The target is a CENP-V/GFA domain-containing protein from leotiomyceta.

Target sequence: MALTGSCMCGAIAYKSDSDAAITALCHCIDCQKWTGGAFTSNAVVAEDDFSVTKGSPKQYDVTGASGKINHHFFCGDCGSSLYTRLDVMPGKIIIKAGGLDNGKANLDNKINVEFYCRDRVSYLQAAEGAKQEHLFG

Starting nanobody, numbered sequentially along the chain: DVQLVESGGGLVQAGGSLRLSCAASGFTFSDYLMYWGRQAPGKGREWVSGINMPGNDTAYASSVKGRFTISRDNAKNTLYLQMNNLKPEDTALYYCARFDLENLLVDYWGQGTQVTVSS

The two are predicted to dock like this:
């Protein structure tokens, strides 16, 4: 089954022809600032399976600590964070799971990995069964 | 073809220092997150420290924070671990490891170098 998602206002929609290959939380400070939340929730899919089906997202690029570019895609009308493309992970699209339809934001209650665990806010606990990584690339 | 070769281990008295090196070959070293791990006799592997690709962001296990310093020299394809104020519980086989971001796992590690801390 394909994943589908959209921004809060509905101006932008997207799909993936495949389910997430990897499910991840990222606790880094940039993720906190970009979303206004404690972390990002992520469904990693192949770029070849991903397409924007409605509208045109805006893009914001950040040079990460590694020197590689993190491309952030969001709705220019409502500000929703939609997905990222990371130069350290070519060929992958990192969907921000909160935008997914049909209960898929739950990621089937399975988190494979958490990144930047050193930045996890103290009121949250590690996801059961998830690999705990202190850094990300 | 990928090789990670550790050196610098040995016998040292408690409170002493050692500097471990890991020579990398067979891949573009500067493209990879690198880890140090250790395995004490009769115990499982323990993650010790990690460093990002340019070497400007690091992380440490709580048991070694403040005593160990990870670094890398991308021009020399070498990873380092400076170990200060060593304790008997630091006795272990120390190995460097390459983290594969695509698959989110360590895909290569070296044979290790033995560190023995006497009281």
């Amino acid at each position: 089954m394909a994943l589908t998602g959209s921004c809060m206002c509905g101006a932008i929609a997207y799909k993936s022809d495949s389910d997430a290959a990897i499910t991840a939380l990222c606790h880094c400070i940039d993720c906190q600032k970009w979303t206004g939340g404690a972390f990002t929730s992520n469904a990693v899919v192949a770029e070849d399976d991903f397409s924007v089906t409605k509208g045109s997202p805006k893009q914001y690029d950040v040079t990460g600590a590694s020197g590689k570019i993190n491309h952030h895609f969001f709705c220019g009308d409502c500000g929703s964070s939609l997905y990222t493309r990371l130069d350290v992970m070519p060929g992958k699209i990192i969907i921000k799971a909160g935008g997914l339809d049909n209960g898929k934001a739950n990621l089937d209650n399975k988190i494979n990995v958490e990144f930047y665990c050193r930045d996890r806010v103290s009121y949250l606990q590690a996801a059961e069964g998830a690999k705990q990584e202190h850094l990300f690339g | 073809d990928v090789q990670l070769v550790e050196s610098g281990g040995g016998l040292v008295q408690a409170g002493g220092s050692l500097r471990l090196s890991c020579a990398a070959s067979g891949f573009t070293f500067s493209d990879y997150l690198m880890y140090w791990g250790r395995q004490a006799p009769g115990k499982g592997r323990e993650w010790v420290s990690g460093i990002n690709m340019p070497g400007n962001d690091t992380a440490y296990a709580s048991s070694v924070k403040g005593r160990f310093t990870i670094s890398r020299d991308n021009a020399k394809n070498t990873l380092y671990l400076q170990m200060n104020n060593l304790k008997p519980e630091d006795t272990a086989l120390y190995y460097c490891a390459r983290f594969d971001l695509e698959n989110l796992l360590v895909d290569y590690w070296g044979q290790g170098t033995q560190v023995t801390v006497s009281s």

All structures and binding outcomes here come from computation rather than measurement.

## Mutant 1

Thr58→Trp enlarges a CDR2 residue of the starting nanobody, which has no reliably predicted position on the target. Per the model, the change probably leaves recognition about the same. The mutant cannot be placed reliably either, and the starting design remains the current lead.

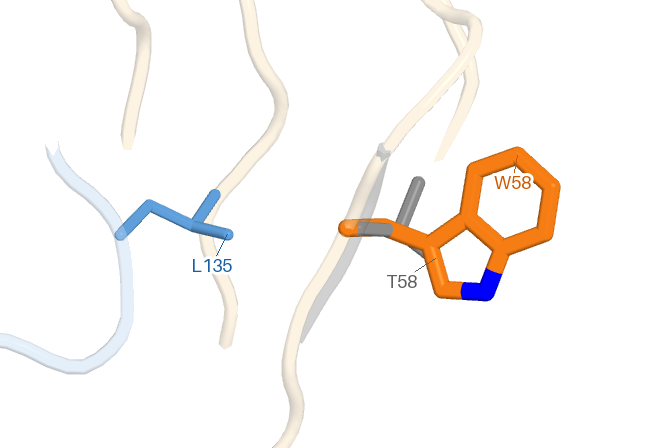
Thr58→Trp, with the old side chain in gray, the new one in orange and target residue Leu135 in blue. In every panel, a dashed line is a polar contact in that particular model; only those that persist from model to model count as bonds in the text.

## Mutant 2

Ile51→Phe in CDR2 and Leu104→Phe in CDR3 put aromatic rings at two positions whose contacts are unknown. Predicted affinity declines from that of the current lead. The binding geometry is still uncertain, so no contact explains the loss.

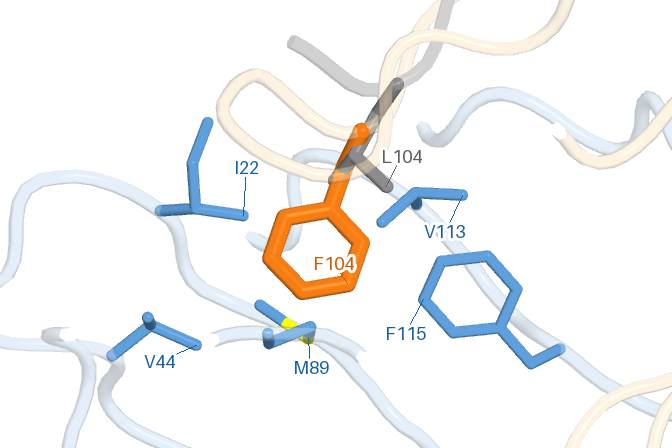
Leu104→Phe, shown with target Ile22, Met89, Val113 and Phe115.

## Mutant 3

Phe99→Gly and Leu104→Lys remove two hydrophobic side chains from CDR3. The pair is predicted to be unfavorable for binding. Without a dependable structure, the cause stays open.

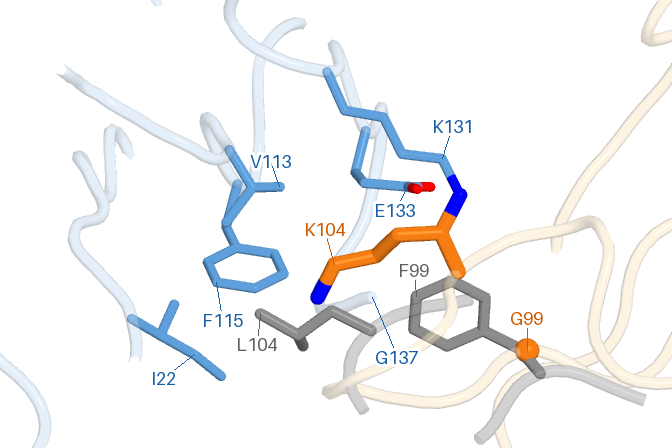
Phe99→Gly and Leu104→Lys, shown with target Ile22, Phe115, Lys131 and Glu133.

## Mutant 4

Met53→Lys places a positive charge in CDR2. Compared with the current lead, it produces looser predicted binding. Again the model settles on no arrangement that could explain why.

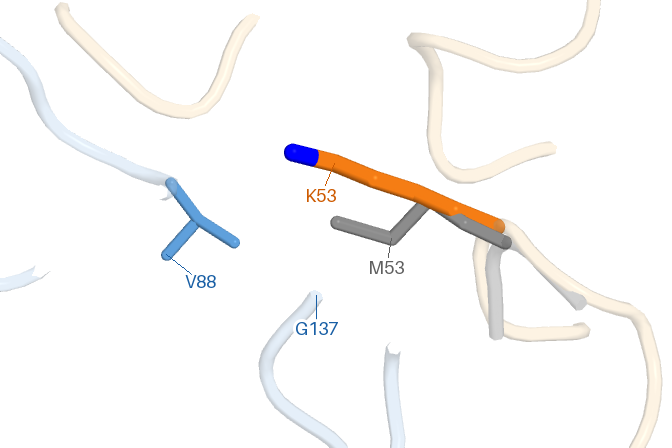
Met53→Lys, shown with target Val88 and Gly137.

## Mutant 5

Phe99→Lys and Leu105→Asp exchange two hydrophobic CDR3 residues for opposite charges. With these changes, predicted binding holds steady. The contacts remain unresolved, and neither change is kept.

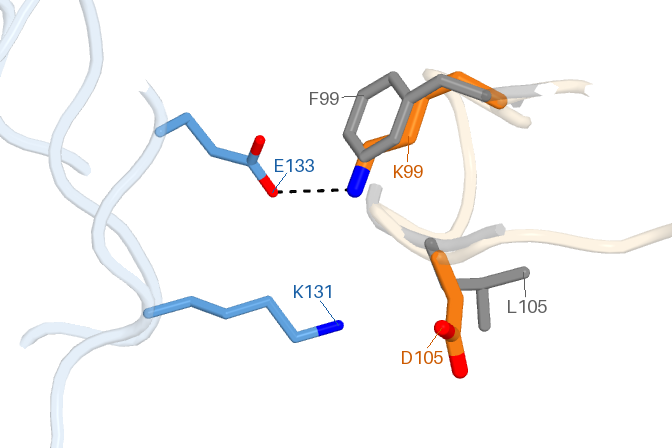
Phe99→Lys and Leu105→Asp, shown with target Lys131 and Glu133.

## Mutant 6

Met53→Tyr in CDR2 accompanies Phe99→Glu in CDR3. The modelled strength of the interaction is essentially undisturbed, and the current lead stays.

This mutant does, however, adopt a definite position. Tyr53 rests against target Ser66, Lys68, Val88 and Gly137, making a backbone-to-backbone hydrogen bond with the last. Glu99 lies against target Glu133, where repulsion between the acids may offset any gain.

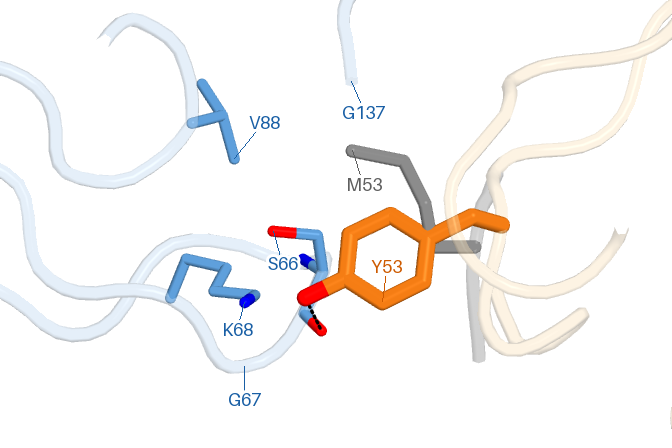
Met53→Tyr, shown with target Ser66, Lys68, Val88 and Gly137.

## Mutant 7

Phe99→Lys and Leu104→Phe are combined in CDR3 of the starting design. Per the model, they probably enhance recognition of the target, and this mutant becomes the current lead.

Lys99 forms a salt bridge with target Glu133 and touches Gly137, although the target's positive Lys131 is close. Phe104 meets target Met89, Phe115, Phe136 and Gly137, and its backbone hydrogen-bonds to Lys131. A charge pair beside a hydrophobic contact plausibly anchors the loop. Each change has appeared before with another partner and brought no gain, so neither earns the credit alone.

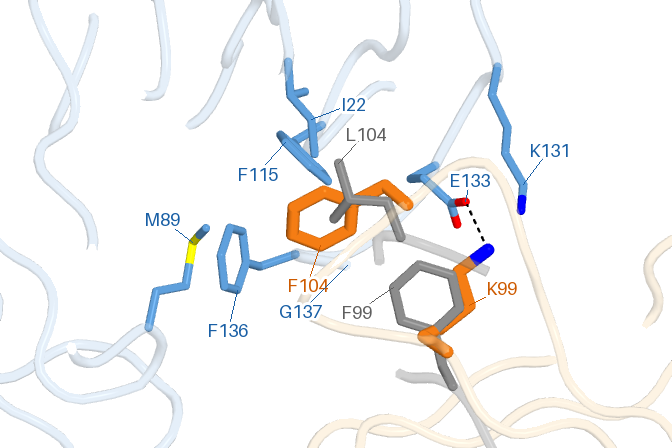
Phe99→Lys and Leu104→Phe, shown with target Met89, Phe115, Lys131, Glu133 and Phe136.

## Mutant 8

Leu33→Phe alters a CDR1 residue that touches target Leu135 and Phe136. Predicted affinity improves over the current lead, and the change is kept.

The ring retains both contacts and also reaches target Ala65, Ser66 and Tyr116, suggesting that it fills space leucine leaves empty. Elsewhere, binder Asp31 gains a salt bridge with target Lys68, while binder Asn56 and Phe104 lose hydrogen bonds.

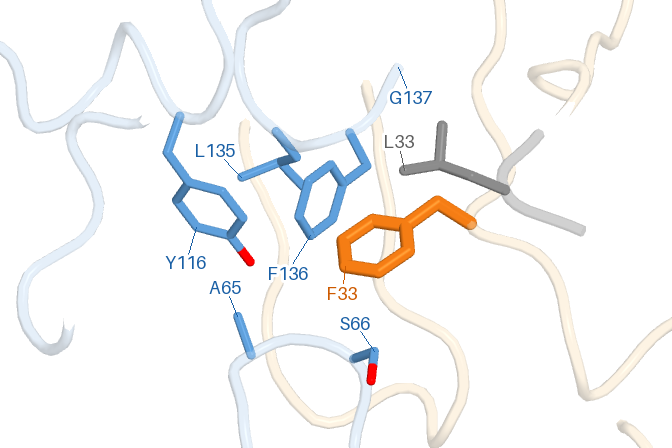
Leu33→Phe, shown with target Ala65, Ser66, Tyr116, Leu135 and Phe136.

## Mutant 9

Tyr35→Phe removes a hydroxyl from a CDR1 residue lying against target Gly137. Met53→Ala shortens a CDR2 residue touching target Ser66, Lys68 and Val88. Together they are favorable for predicted binding, and both carry forward.

Phe35 still meets target Gly137, while Ala53 retains only Ser66. Trimming these side chains may let the surfaces fit more easily, but the contacts do not explain the gain or assign it to either change.

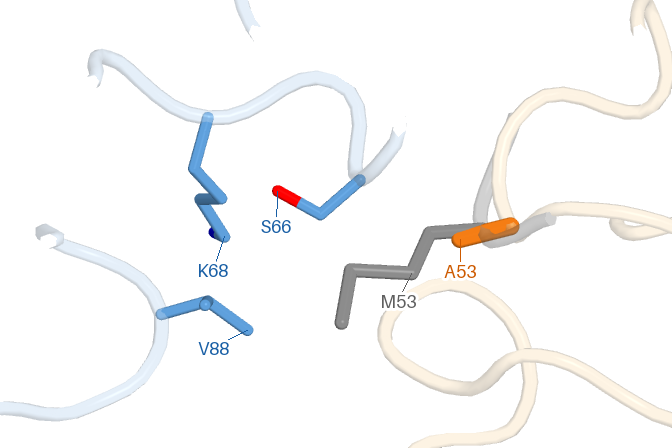
Met53→Ala, shown with target Ser66, Lys68 and Val88.

## Mutant 10

Phe35→Met replaces the ring beside target Gly137. Leu105→Asp replaces a CDR3 residue that touches target Asn112 and Lys131 and hydrogen-bonds to the latter through its backbone. The pair produces far looser predicted binding than the current lead.

Met35 finds no stable partner, Asp105 only grazes target Lys131, and binder Asp107 loses its salt bridge to that lysine. Lost packing at either site could be responsible. Placing an acid near a lysine does not guarantee a useful charge pair.

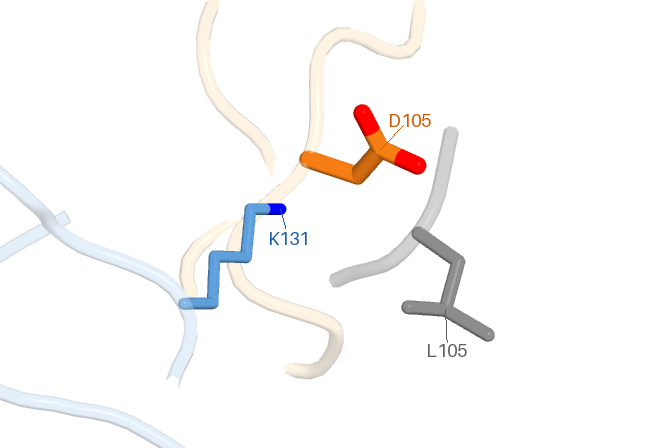
Leu105→Asp, shown with target Lys131 and the old binder superimposed on the new pose.

## Mutant 11

Phe104→Leu restores the original CDR3 residue where the ring now touches target Ile22, Met89 and Phe115. With this change, predicted binding improves, and the mutant becomes the current lead.

Leu104 contacts target Met89, Phe115 and Phe136, while its neighbor Leu105 shifts its packing from target Lys131 to Val113. The smaller side chain may let both leucines settle into this hydrophobic patch. A change adopted as part of a pair is thus worth retesting alone.

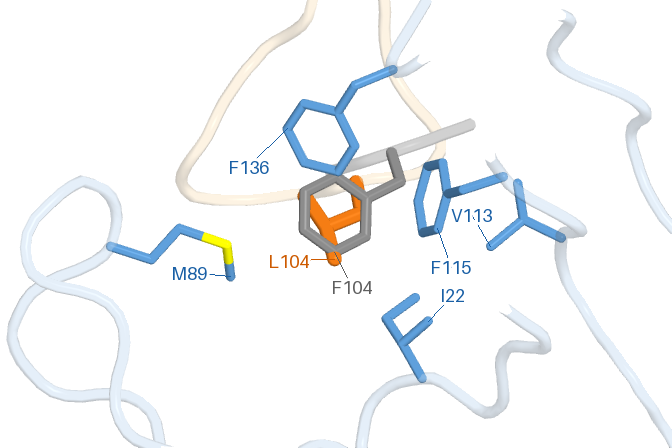
Phe104→Leu, shown with target Ile22, Met89, Val113, Phe115 and Phe136.

## Mutant 12

Ala53→Gln lengthens the CDR2 side chain next to target Ser66. The change undermines the modelled interaction and is dropped.

Glutamine gains no new partner, and binder Phe33 loses target Ala65, Ser66 and Tyr116 while picking up Gly137. The cost therefore seems indirect, arising from a disturbance of the ring's packing.

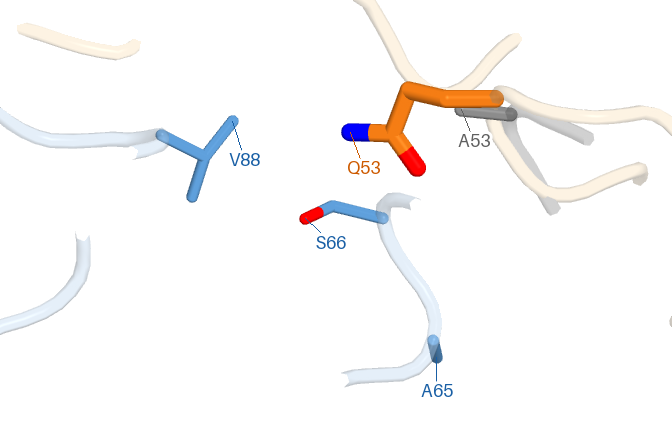
Ala53→Gln, shown with target Ala65, Ser66 and Val88.

## Mutant 13

Phe35→Thr shrinks the CDR1 residue against target Gly137, while Leu105→Phe enlarges the CDR3 residue against target Ile22, Asn112 and Val113. The combination is predicted to be strongly unfavorable for binding.

Thr35 scarcely reaches target Gly137, and binder framework residue Trp47 loses its hydrogen bond there. Phe105 touches target Asn112 and Lys131 but gives up Ile22, Val113 and the backbone hydrogen bond to Lys131. Both sites appear to fit less well, and their effects cannot be separated.

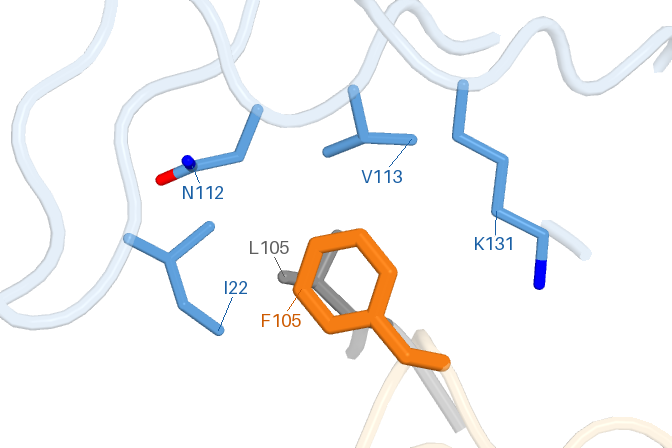
Leu105→Phe, shown with target Ile22, Asn112, Val113 and Lys131.

## Mutant 14

Phe33→Leu removes the CDR1 ring spanning target Ala65, Ser66, Tyr116, Leu135 and Phe136. Asp57→Gly removes a CDR2 acid that hydrogen-bonds to target Tyr116 and forms a salt bridge with Arg118. Computed affinity falls far below that of the current lead.

Leu33 reaches only target Leu135, Phe136 and Gly137, and Gly57 makes no lasting contact. Mutant 8 already favors phenylalanine at position 33, and losing the acid's polar interactions probably adds to the cost.

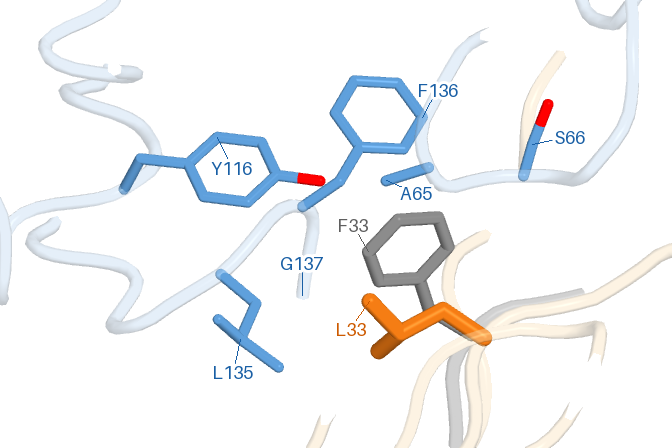
Phe33→Leu, shown with target Ala65, Ser66, Tyr116, Leu135 and Phe136.

## Mutant 15

Glu102→Gln neutralizes a CDR3 residue that only brushes target Lys92. The change is neutral for predicted binding and is not kept. Gln102 hydrogen-bonds to the backbone of target Val88, while binder Leu105 loses its bond to target Lys131, possibly an even trade.

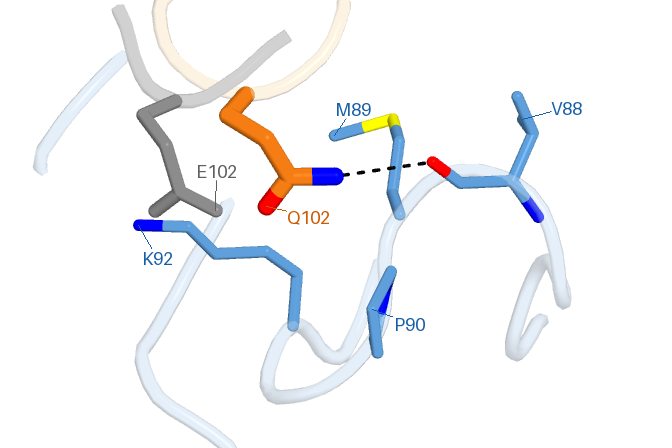
Glu102→Gln, shown with target Val88, Met89, Pro90 and Lys92.

## Mutant 16

Glu102→Asp shortens the same residue near target Lys92 but preserves its charge. Predicted binding is about equivalent, so the current lead stands. Asp102 also makes only glancing contact, suggesting that this position contributes little. Binder Asp57 loses its hydrogen bond to target Tyr116 without evident cost.

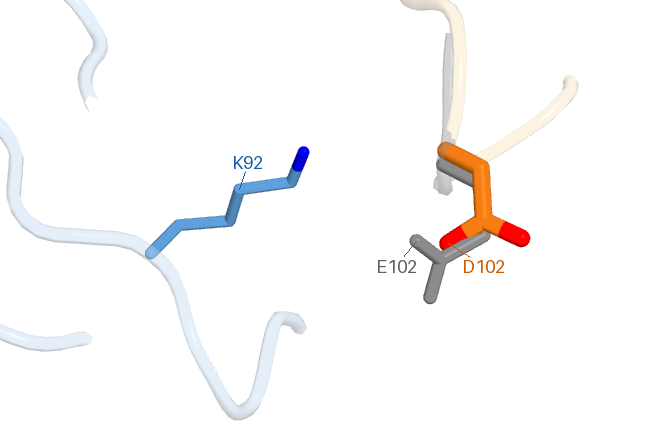
Glu102→Asp, shown with target Lys92.

## Mutant 17

Gly50→Gln adds a side chain at a CDR2 position in faint contact with target Leu135. With this change, predicted binding weakens sharply.

Gln50 lies against target Leu135 and hydrogen-bonds to the backbones of Leu135 and Gly137. However, binder Trp47 and Asp57 lose their hydrogen bonds to target Gly137 and Tyr116, respectively, and binder Lys99 parts from target Phe136. Glycine probably leaves room for the target's C-terminal tail, and the new bonds do not appear to repay the crowding.

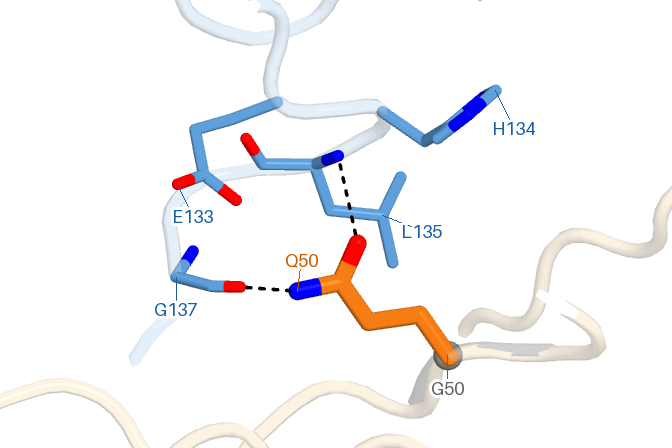
Gly50→Gln, shown with target Glu133, His134, Leu135 and Gly137.

## The resulting design

The best design is mutant 11, which carries Leu33→Phe, Tyr35→Phe, Met53→Ala and Phe99→Lys. It is predicted to bind far better than the starting nanobody, through a confidently modelled interface.

Final sequence: DVQLVESGGGLVQAGGSLRLSCAASGFTFSDYFMFWGRQAPGKGREWVSGINAPGNDTAYASSVKGRFTISRDNAKNTLYLQMNNLKPEDTALYYCARKDLENLLVDYWGQGTQVTVSS

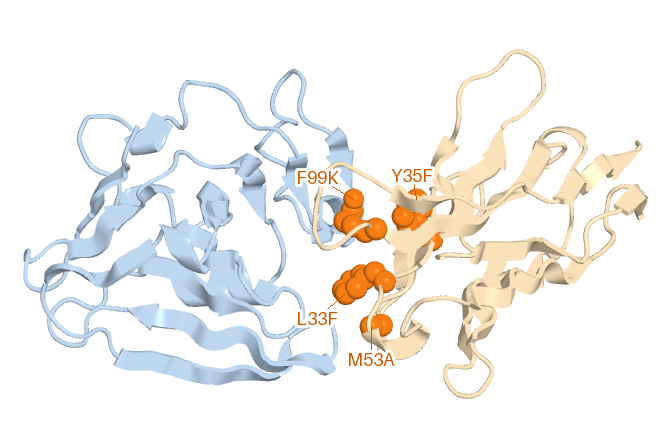
The final complex, with the target in pale blue, the binder in pale orange and the side chains that differ from the start as orange spheres.

The predictions favor a binder that packs hydrophobic side chains around the target's C-terminal tail and the neighboring surface. Phenylalanine at binder position 33 links target Leu135 and Phe136 to Ala65, Ser66 and Tyr116, and another at 35 rests on target Gly137. Leucines at 104 and 105 cover target Met89, Phe115, Ile22 and Val113. Complementary charges complete the interface, with binder Lys99, Asp57, Asp31 and Asp107 pairing with target Glu133, Arg118, Lys68 and Lys131, respectively.

The predictions also favor glycine at binder position 50 and alanine at 53, while position 102 tolerates glutamate, aspartate or glutamine. They argue against glutamine at 50 or 53, and against paired changes that remove Phe35 with Leu105, or Phe33 with Asp57. A new contact is expected to help only when it outweighs those it displaces.